# An antibody Fv against a type III secretion system chaperone

The target is a type III secretion system chaperone from Chlamydiota: MLKRFFEQLSKEMGLAKPLVSNEEGSYSLFLESDLEISLRENAESGITLFTVVAPLPAGKNEEYMLMLMTANLLGRETGGCALGLDKAGKNVTLTTFLSEELNYKQFHEALESFANYTDSWREETTEFIQGATA

The starting Fv, with heavy (HC) and light (LC) chains each numbered sequentially: VH: EVQLLQSGAELVRPGALVKLSCKASGFGSMLYRVHWVKQRPEQGLEWFGWINPLRGRTIYDPKFQGKASITADTSSNTAYLQLSSLTSEDTAVYYCAGEVALTIGRLYWGQGTSVTVSS VL: DVLMTQTPLSLPVSLGDQASISCRSSQSLQNSNGINFLEWYLQKPGQSPKLLIYKADNLASGVPDRFSGSGSGTDFTLKISRVEAEDLGVYYCFQTLHYPPTFGGGTKLEIK

The two are predicted to dock like this:
């Protein structure tokens, strides 16, 4: 499933390097902003999209965490994706799950939305850091 | 089907202020940024800014800072361009264009709004 | 600002001819991954620009395959293998790698 979608996606994006599976059912897609989106077919069903948005800001963590928690409310500022931290608590992450029953158009739209929110939240984090040092 | 629908033509006096609208439909959550482009009569295209409607972040070409103000209203899926202190140099067609994230630099254009500044 | 120079400024052709339009940039439009951030647009009189080519050589959806893009770095070319009446108008190249994004000055494709 994911292999087929990636073949079509690679053509449409004009990628310089072909997308290659890292392991069975797992792919990496690099955005032009140097961010990596990880895509994995889940063992049970569906597809997980995951990315590291940015390092957790130093200082004023409480204010930043409140911003993230508020953004997750009903998925309104995340496009239904989940903002979070990685296991070590060092990085801000974005995650979503897609149905295995989607067609290529639906996959492409979901991936476009995920990339949009990834880049947008990286921008928000950069602005937060700049405002915190002011 | 994605679409950007811009407000109607404006005839205004020098020194006035005008606010143009650009309503997006069919993008869902794919709309990343809304760009604004100016085209003076018989001249080429000139990009001058965008807004990310998520939290209202804007970037301007420095040449247009102070002249143009870009805003968005997410409840109506509408971006706005406000032009102030109008002169004859502001007579142009103004386009909005919607950007999607994976295809950075690939824009979906509105039909344009003609602004005429006359004394 | 990145300067985008298009040649020729005017390109008279007969229907059925091949047409070739050049765009040169003052800085490389290629990123570290080898992707060229160059687009081609056609603007017909009274209309908004229409995307033809993105990332230098990818045909946009619904665009006839008589259009093709090529080039890398600072030198880019748009070709039309057999010009039709609907192809007449002004062609613009557009770069999106460097801020501010900038357009070329345009090339008018017209009938001899």
């Amino acid at each position: 499933m994911l292999k087929r979608f990636f073949e079509q996606l690679s053509k449409e994006m004009g990628l310089a390097k072909p997308l290659v599976s890292n392991e069975e059912g797992s792919y990496s897609l690099f955005l032009e902003s140097d961010l990596e989106i990880s895509l994995r077919e889940n063992a049970e069903s569906g597809i997980t999209l995951f990315t590291v948005v940015a390092p957790l800001p130093a200082g004023k963590n409480e204010e930043y965490m409140l911003m993230l928690m508020t953004a997750n409310l009903l998925g309104r500022e995340t496009g239904g994706c989940a903002l979070g931290l990685d296991k070590a608590g060092k990085n801000v992450t974005l995650t979503t799950f897609l149905s295995e029953e989607l067609n290529y158009k639906q996959f492409h739209e979901a991936l476009e939305s995920f990339a949009n929110y990834t880049d947008s939240w990286r921008e928000e984090t950069t602005e937060f850091i700049q405002g915190a040092t002011a | 089907e994605v679409q950007l629908l811009q407000s109607g033509a404006e005839l205004v006096r020098p020194g006035a202020l005008v606010k143009l609208s650009c309503k997006a439909s069919g993008f869902g959550s794919m709309l990343y940024r809304v760009h604004w482009v100016k085209q003076r009569p018989e001249q080429g295209l000139e990009w001058f800014g965008w807004i990310n409607p998520l939290r209202g972040r804007t970037i301007y070409d420095p040449k247009f800072q102070g002249k143009a103000s870009i805003t968005a209203d997410t409840s109506s899926n509408t971006a706005y361009l406000q032009l102030s202190s109008l002169t004859s140099e502001d007579t142009a067609v103004y386009y909005c264009a919607g950007e999607v994230a994976l295809t950075i630099g690939r824009l979906y254009w509105g039909q344009g709004t003609s602004v005429t500044v006359s004394s | 600002d990145v300067l985008m120079t298009q040649t020729p400024l005017s390109l008279p052709v007969s229907l059925g001819d091949q047409a070739s339009i050049s765009c040169r940039s003052s800085q490389s439009l290629q990123n570290s991954n080898g992707i060229n951030f160059l687009e081609w647009y056609l603007q017909k009189p009274g209309q908004s620009p229409k995307l033809l080519i993105y990332k230098a050589d990818n045909l946009a959806s619904g665009v006839p395959d008589r259009f093709s893009g090529s080039g890398s770095g600072t030198d880019f070319t748009l070709k039309i293998s057999r010009v039709e009446a609907e192809d007449l108008g002004v062609y613009y190249c557009f770069q999106t790698l460097h801020y501010p994004p900038t357009f070329g000055g345009g090339t008018k494709l017209e009938i001899k």

All structures and binding outcomes here are computational estimates, and none has been measured.

## The HC CDR2 edge

The first mutant has tryptophan in place of HC Arg57, which forms a salt bridge with target Glu123, and asparagine in place of LC Tyr54, which grazes target Glu12. It is likely a far poorer binder than the baseline, the best design so far. No reliable complex emerges. Losing the charge pair may contribute, though the two mutations cannot be separated.

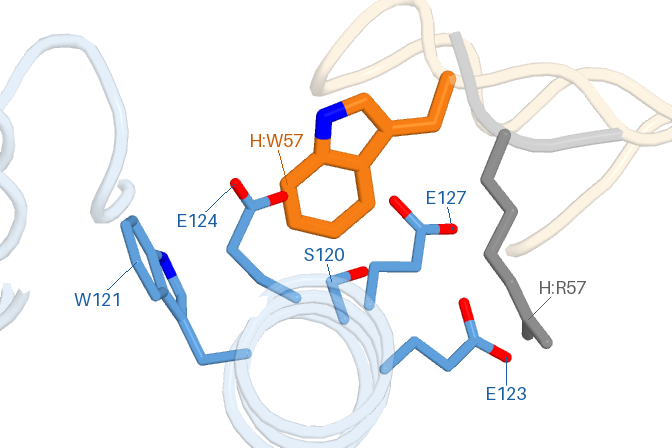
Tryptophan in place of HC Arg57 near target Glu123 and Glu127, with the old side chain gray, the new one orange and target residues blue. Dashes in these pictures mark polar contacts in a single prediction; a bond that most other predictions lack is treated as absent in the text.

The next puts lysine in place of HC Leu54, which rests on target Glu77, Tyr117, Ser120 and Trp121, and histidine in place of HC Arg57, the partner of Glu123. In silico, affinity declines steeply, and the pose is uncertain. Lysine may suit the aromatic patch poorly, while short, mostly neutral histidine is a weak substitute for arginine.

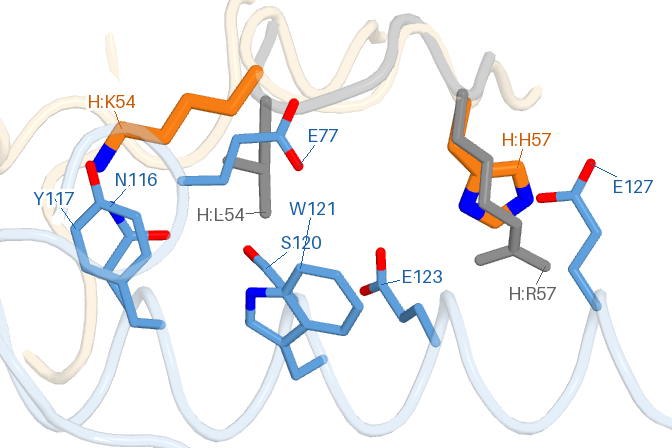
Lysine in place of HC Leu54 and histidine in place of HC Arg57, overlaid on the earlier pose near target Tyr117, Trp121 and Glu123.

## The CDR1 loops and HC CDR2

Serine goes in place of HC Leu31, whose backbone hydrogen-bonds to target Asn116, and methionine in place of LC Gly34, which has no lasting contact. This mutant should bind about as avidly as the baseline, which is kept. Ser31 only brushes Asn116 and Met34 stays clear, suggesting that neither side chain matters much.

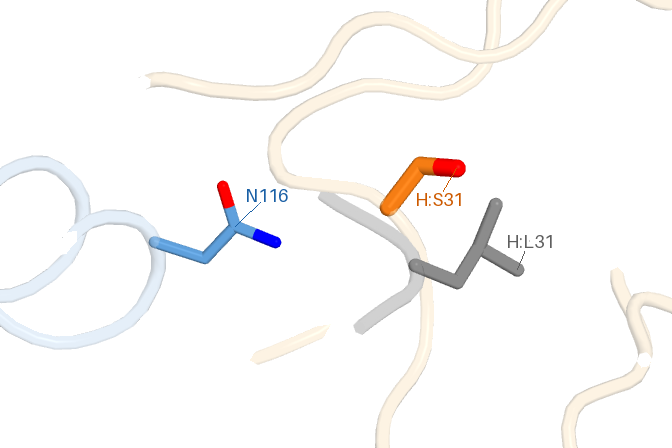
Serine in place of HC Leu31, beside target Asn116.

Glycine is tried in place of HC Met30, which lies against target Glu109 and Glu112, with asparagine in place of HC Arg55, which touches target Met67 and Trp121 and pairs with Glu77 and Glu124. Predicted affinity improves, making this the baseline. The Gly30 backbone hydrogen-bonds to target Asn116, Asn55 hydrogen-bonds to Glu124, and HC Leu54 leaves Glu77 and Trp121 and gains Asn116. Smaller residues may seat the loops better on the helix, despite the lost salt bridges.

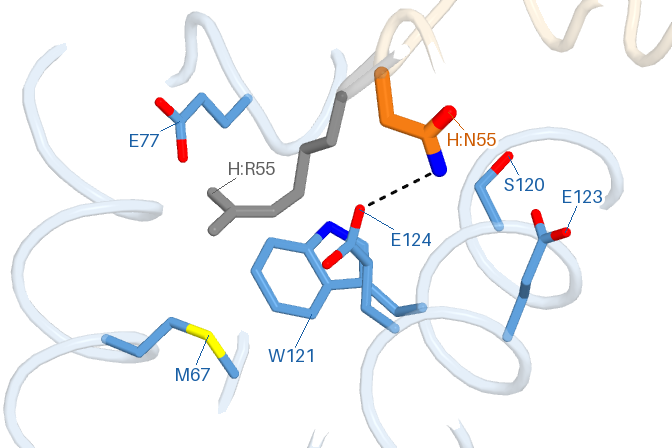
Asparagine in place of HC Arg55, near target Glu77, Trp121 and Glu124.

Another mutant has glycine in place of HC Asn52 and tyrosine in place of LC Asn33, residues that hydrogen-bond to target Ser120 and Asp34 respectively. It is likely a much poorer binder than the baseline, with no dependable pose. Glycine has no side chain to offer, and tyrosine may be too long for its site.

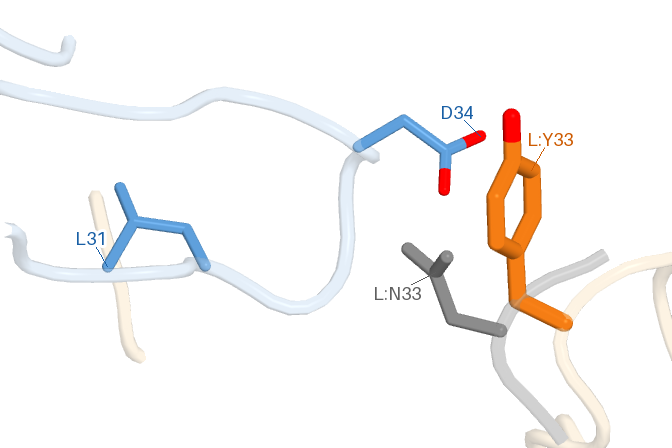
Tyrosine in place of LC Asn33, overlaid on the earlier pose near target Leu31 and Asp34.

Next come valine in place of HC Phe27, which skims target Glu112, and threonine in place of HC Asn55, bonded to target Glu124. Computed affinity falls sharply, and the complex is poorly defined. Threonine may not reach the glutamate, or phenylalanine may be needed to shape its loop.

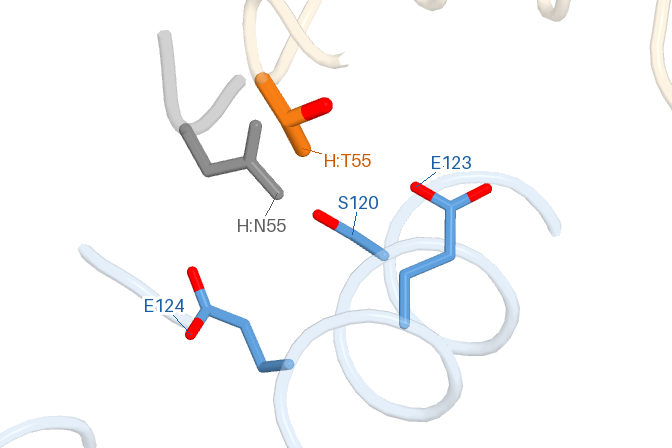
Threonine in place of HC Asn55, near target Ser120, Glu123 and Glu124.

## HC CDR3 and its surroundings

Phenylalanine goes in place of HC Leu102, which nestles among target Met13, Leu31, Leu111, Glu112 and Ala115, and asparagine in place of LC Ser32, which grazes target Asp34. The mutant should bind far less avidly than the baseline. No convincing pose results, perhaps because a rigid ring overfills this largely nonpolar pocket.

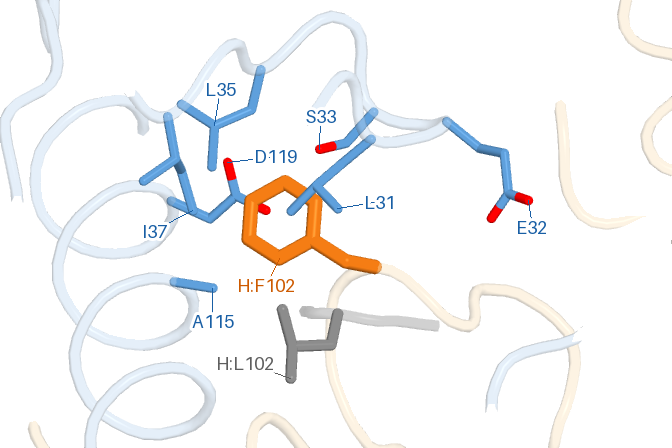
Phenylalanine in place of HC Leu102, overlaid on the earlier pose near target Leu31, Leu35 and Ala115.

Tyrosine in place of that same pocket-filling HC Leu102 is paired with leucine in place of HC Val100, which leans on target Glu112. Predicted affinity is severely compromised, again without a trustworthy pose. Both aromatic results suggest a size limit, although neither ring is tested alone.

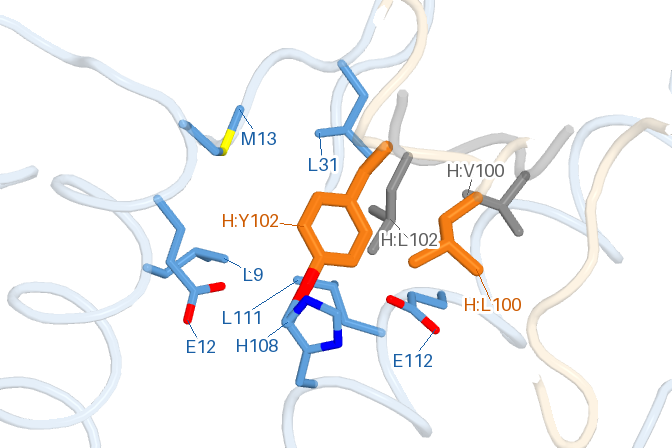
Tyrosine in place of HC Leu102 and leucine in place of HC Val100, near target Met13, Leu111 and Glu112.

Arginine is introduced in place of HC Ile104, which contacts target Glu32 and Ser33, with asparagine in place of LC Ile35, which brushes Glu32. This is likely a better binder and becomes the baseline. Arg104 keeps the Ser33 contact and forms a salt bridge with target Asp119, while Asn35 lightly touches target Asp34. Both plausibly suit this acidic surface better than isoleucine.

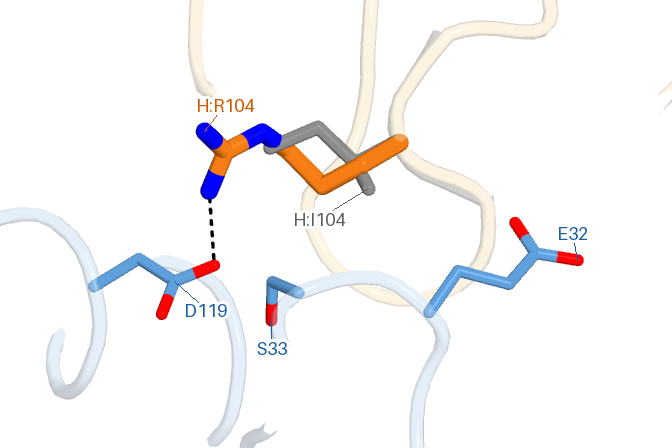
Arginine in place of HC Ile104, near target Glu32, Ser33 and Asp119.

The following mutant has lysine in place of HC Phe27, at the fringe of target Glu112, and leucine in place of HC Arg106, which pairs with target Glu32 and hydrogen-bonds to the Met13 backbone. In silico, affinity drops far below the baseline. The pose shifts: Lys27 meets target Glu109, Leu106 loses steady contact, and HC Ser29 leaves target Ser113. Arg106 may be an anchor, but losing Phe27 could also be responsible.

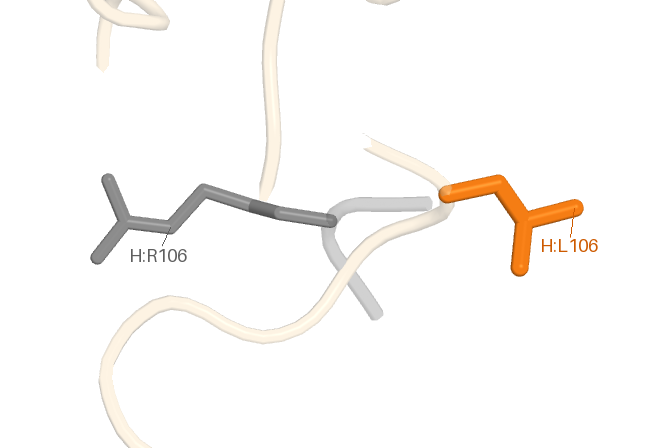
Leucine in place of HC Arg106, with the old binder overlaid on the new pose and no target residue near enough to draw.

## The rim around HC CDR1

Arginine goes in place of HC Gly28, which skims target Glu109 and Glu112, and histidine in place of LC Asn35, which skims target Asp34. The mutant should bind less avidly than the baseline. Arg28 forms a salt bridge with Glu109 but also approaches target Lys105, and His35 rests on target Glu32. Repulsion from the lysine may cancel the new charge pair.

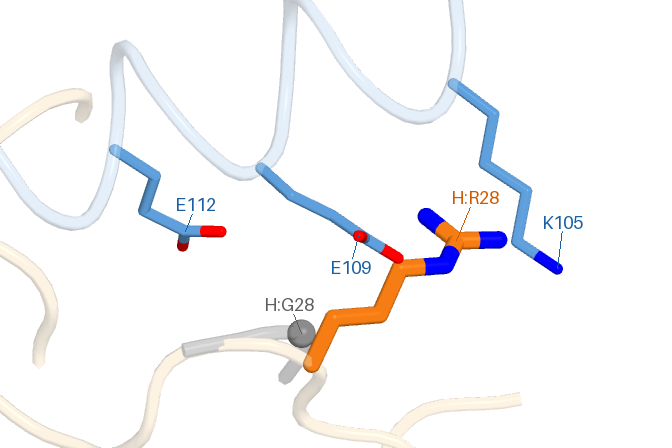
Arginine in place of HC Gly28, near target Lys105, Glu109 and Glu112.

Tyrosine in place of the lightly engaged HC Gly28 comes with asparagine in place of HC Arg104, which touches target Ser33 and pairs with Asp119. Predicted affinity is roughly conserved, and the baseline stays. Tyr28 lies along target Lys105, His108 and Glu109 and hydrogen-bonds to Glu12 and, through its backbone, Glu112. Asn104 bonds to the target Glu32 backbone, and HC Tyr32 to Asp119. These gains may offset the lost salt bridge.

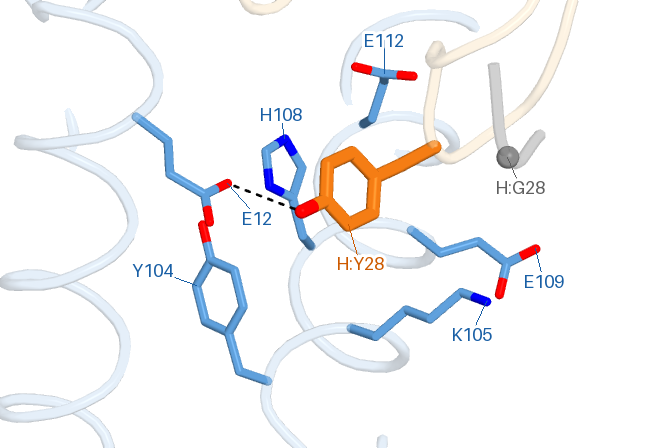
Tyrosine in place of HC Gly28, near target Glu12, Lys105, His108 and Glu109.

## The helix face and the Glu32 loop

Tyrosine is tried in place of HC Asn52, bonded to target Ser120, with glutamate in place of HC Leu54, which covers target Asn116 and Tyr117. This is likely a far poorer binder than the baseline. Tyr52 lies on target Glu123 without the Ser120 bond, and Glu54 retains only Tyr117. The missing bond and an added negative charge near an acidic helix may both be costly.

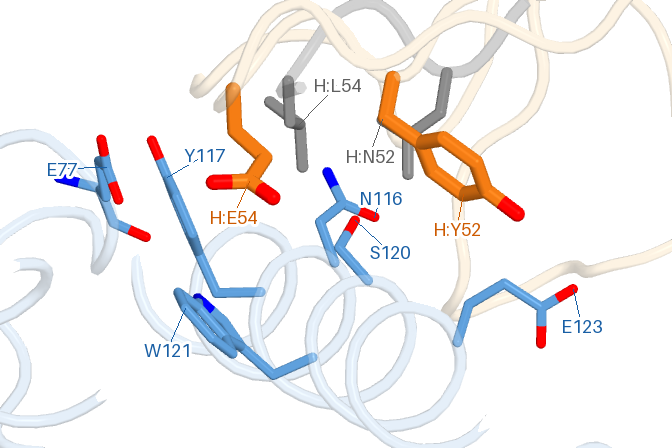
Tyrosine in place of HC Asn52 and glutamate in place of HC Leu54, near target Tyr117, Ser120 and Glu123.

Isoleucine goes in place of HC Leu31, now only brushing target Asn116, and glutamate in place of LC Tyr99, which makes no steady contact. Computed affinity improves, and this mutant becomes the baseline. Neither new residue adds a contact, so the cause is unclear. Elsewhere, LC Asn31 and Asn35 gain hydrogen bonds to the target Glu32 backbone, hinting at an indirect effect.

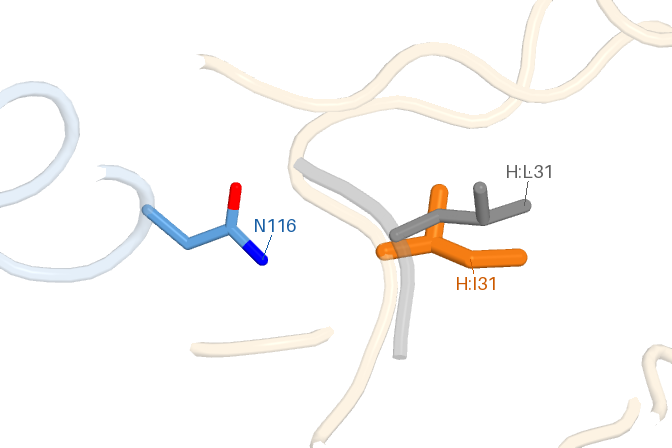
Isoleucine in place of HC Leu31, beside target Asn116.

Serine in place of HC Arg104 is combined with aspartate in place of LC Lys55; the old residues form salt bridges with target Asp119 and Glu32 respectively. The mutant should bind far less avidly than the baseline. Both bridges vanish, Ser104 merely grazes target Glu32 and Ser33, and Asp55 sits against Glu32, where like charges probably repel.

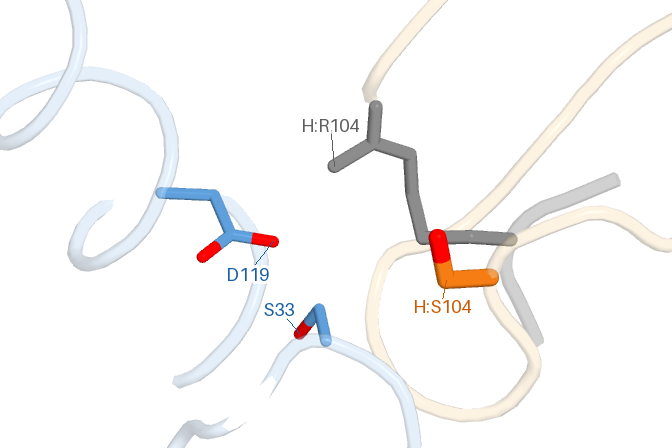
Serine in place of HC Arg104, near target Ser33 and Asp119.

## What the target asks of a binder

The best design carries HC Gly30, Ile31, Asn55 and Arg104 with LC Asn35 and Glu99. It is predicted to bind far better than the starting Fv, through a confidently modelled interface.

Its sequence: VH: EVQLLQSGAELVRPGALVKLSCKASGFGSGIYRVHWVKQRPEQGLEWFGWINPLNGRTIYDPKFQGKASITADTSSNTAYLQLSSLTSEDTAVYYCAGEVALTRGRLYWGQGTSVTVSS VL: DVLMTQTPLSLPVSLGDQASISCRSSQSLQNSNGNNFLEWYLQKPGQSPKLLIYKADNLASGVPDRFSGSGSGTDFTLKISRVEAEDLGVYYCFQTLHEPPTFGGGTKLEIK

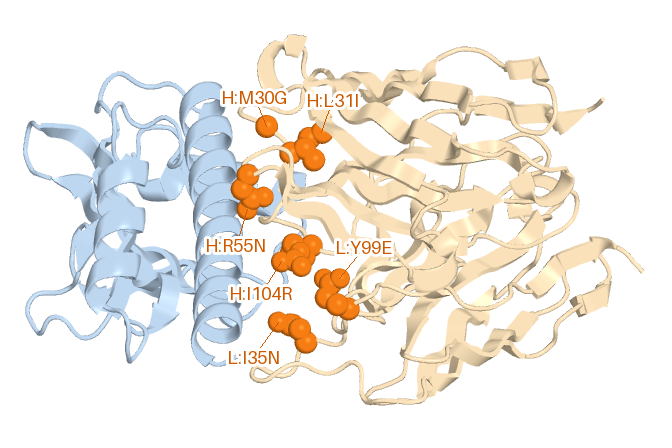
The final complex, with the target pale blue, the binder pale orange and side chains that differ from the start as orange spheres.

Because the mutations come in pairs, individual preferences remain inferences. The predictions favor leucine at HC 102 in the pocket formed by target Met13, Leu31, Leu111 and Ala115, and at HC 54 over Tyr117. Around these, they favor positive charges facing the target's acids: HC Arg33 at Glu123, HC Arg57 at Glu127, HC Arg104 at Asp119, and HC Arg106 and LC Lys55 at Glu32. Compact hydrogen-bonding residues complete the interface: HC Gly30 at Asn116, HC Asn52 at Ser120, HC Asn55 at Glu124, and LC Asn31 and Asn35 at the Glu32 backbone.

They disfavor aromatic rings at HC 102, charged residues at HC 54, an acid facing target Glu32, arginine beside target Lys105, and replacement of HC Phe27, Asn52 or Arg57.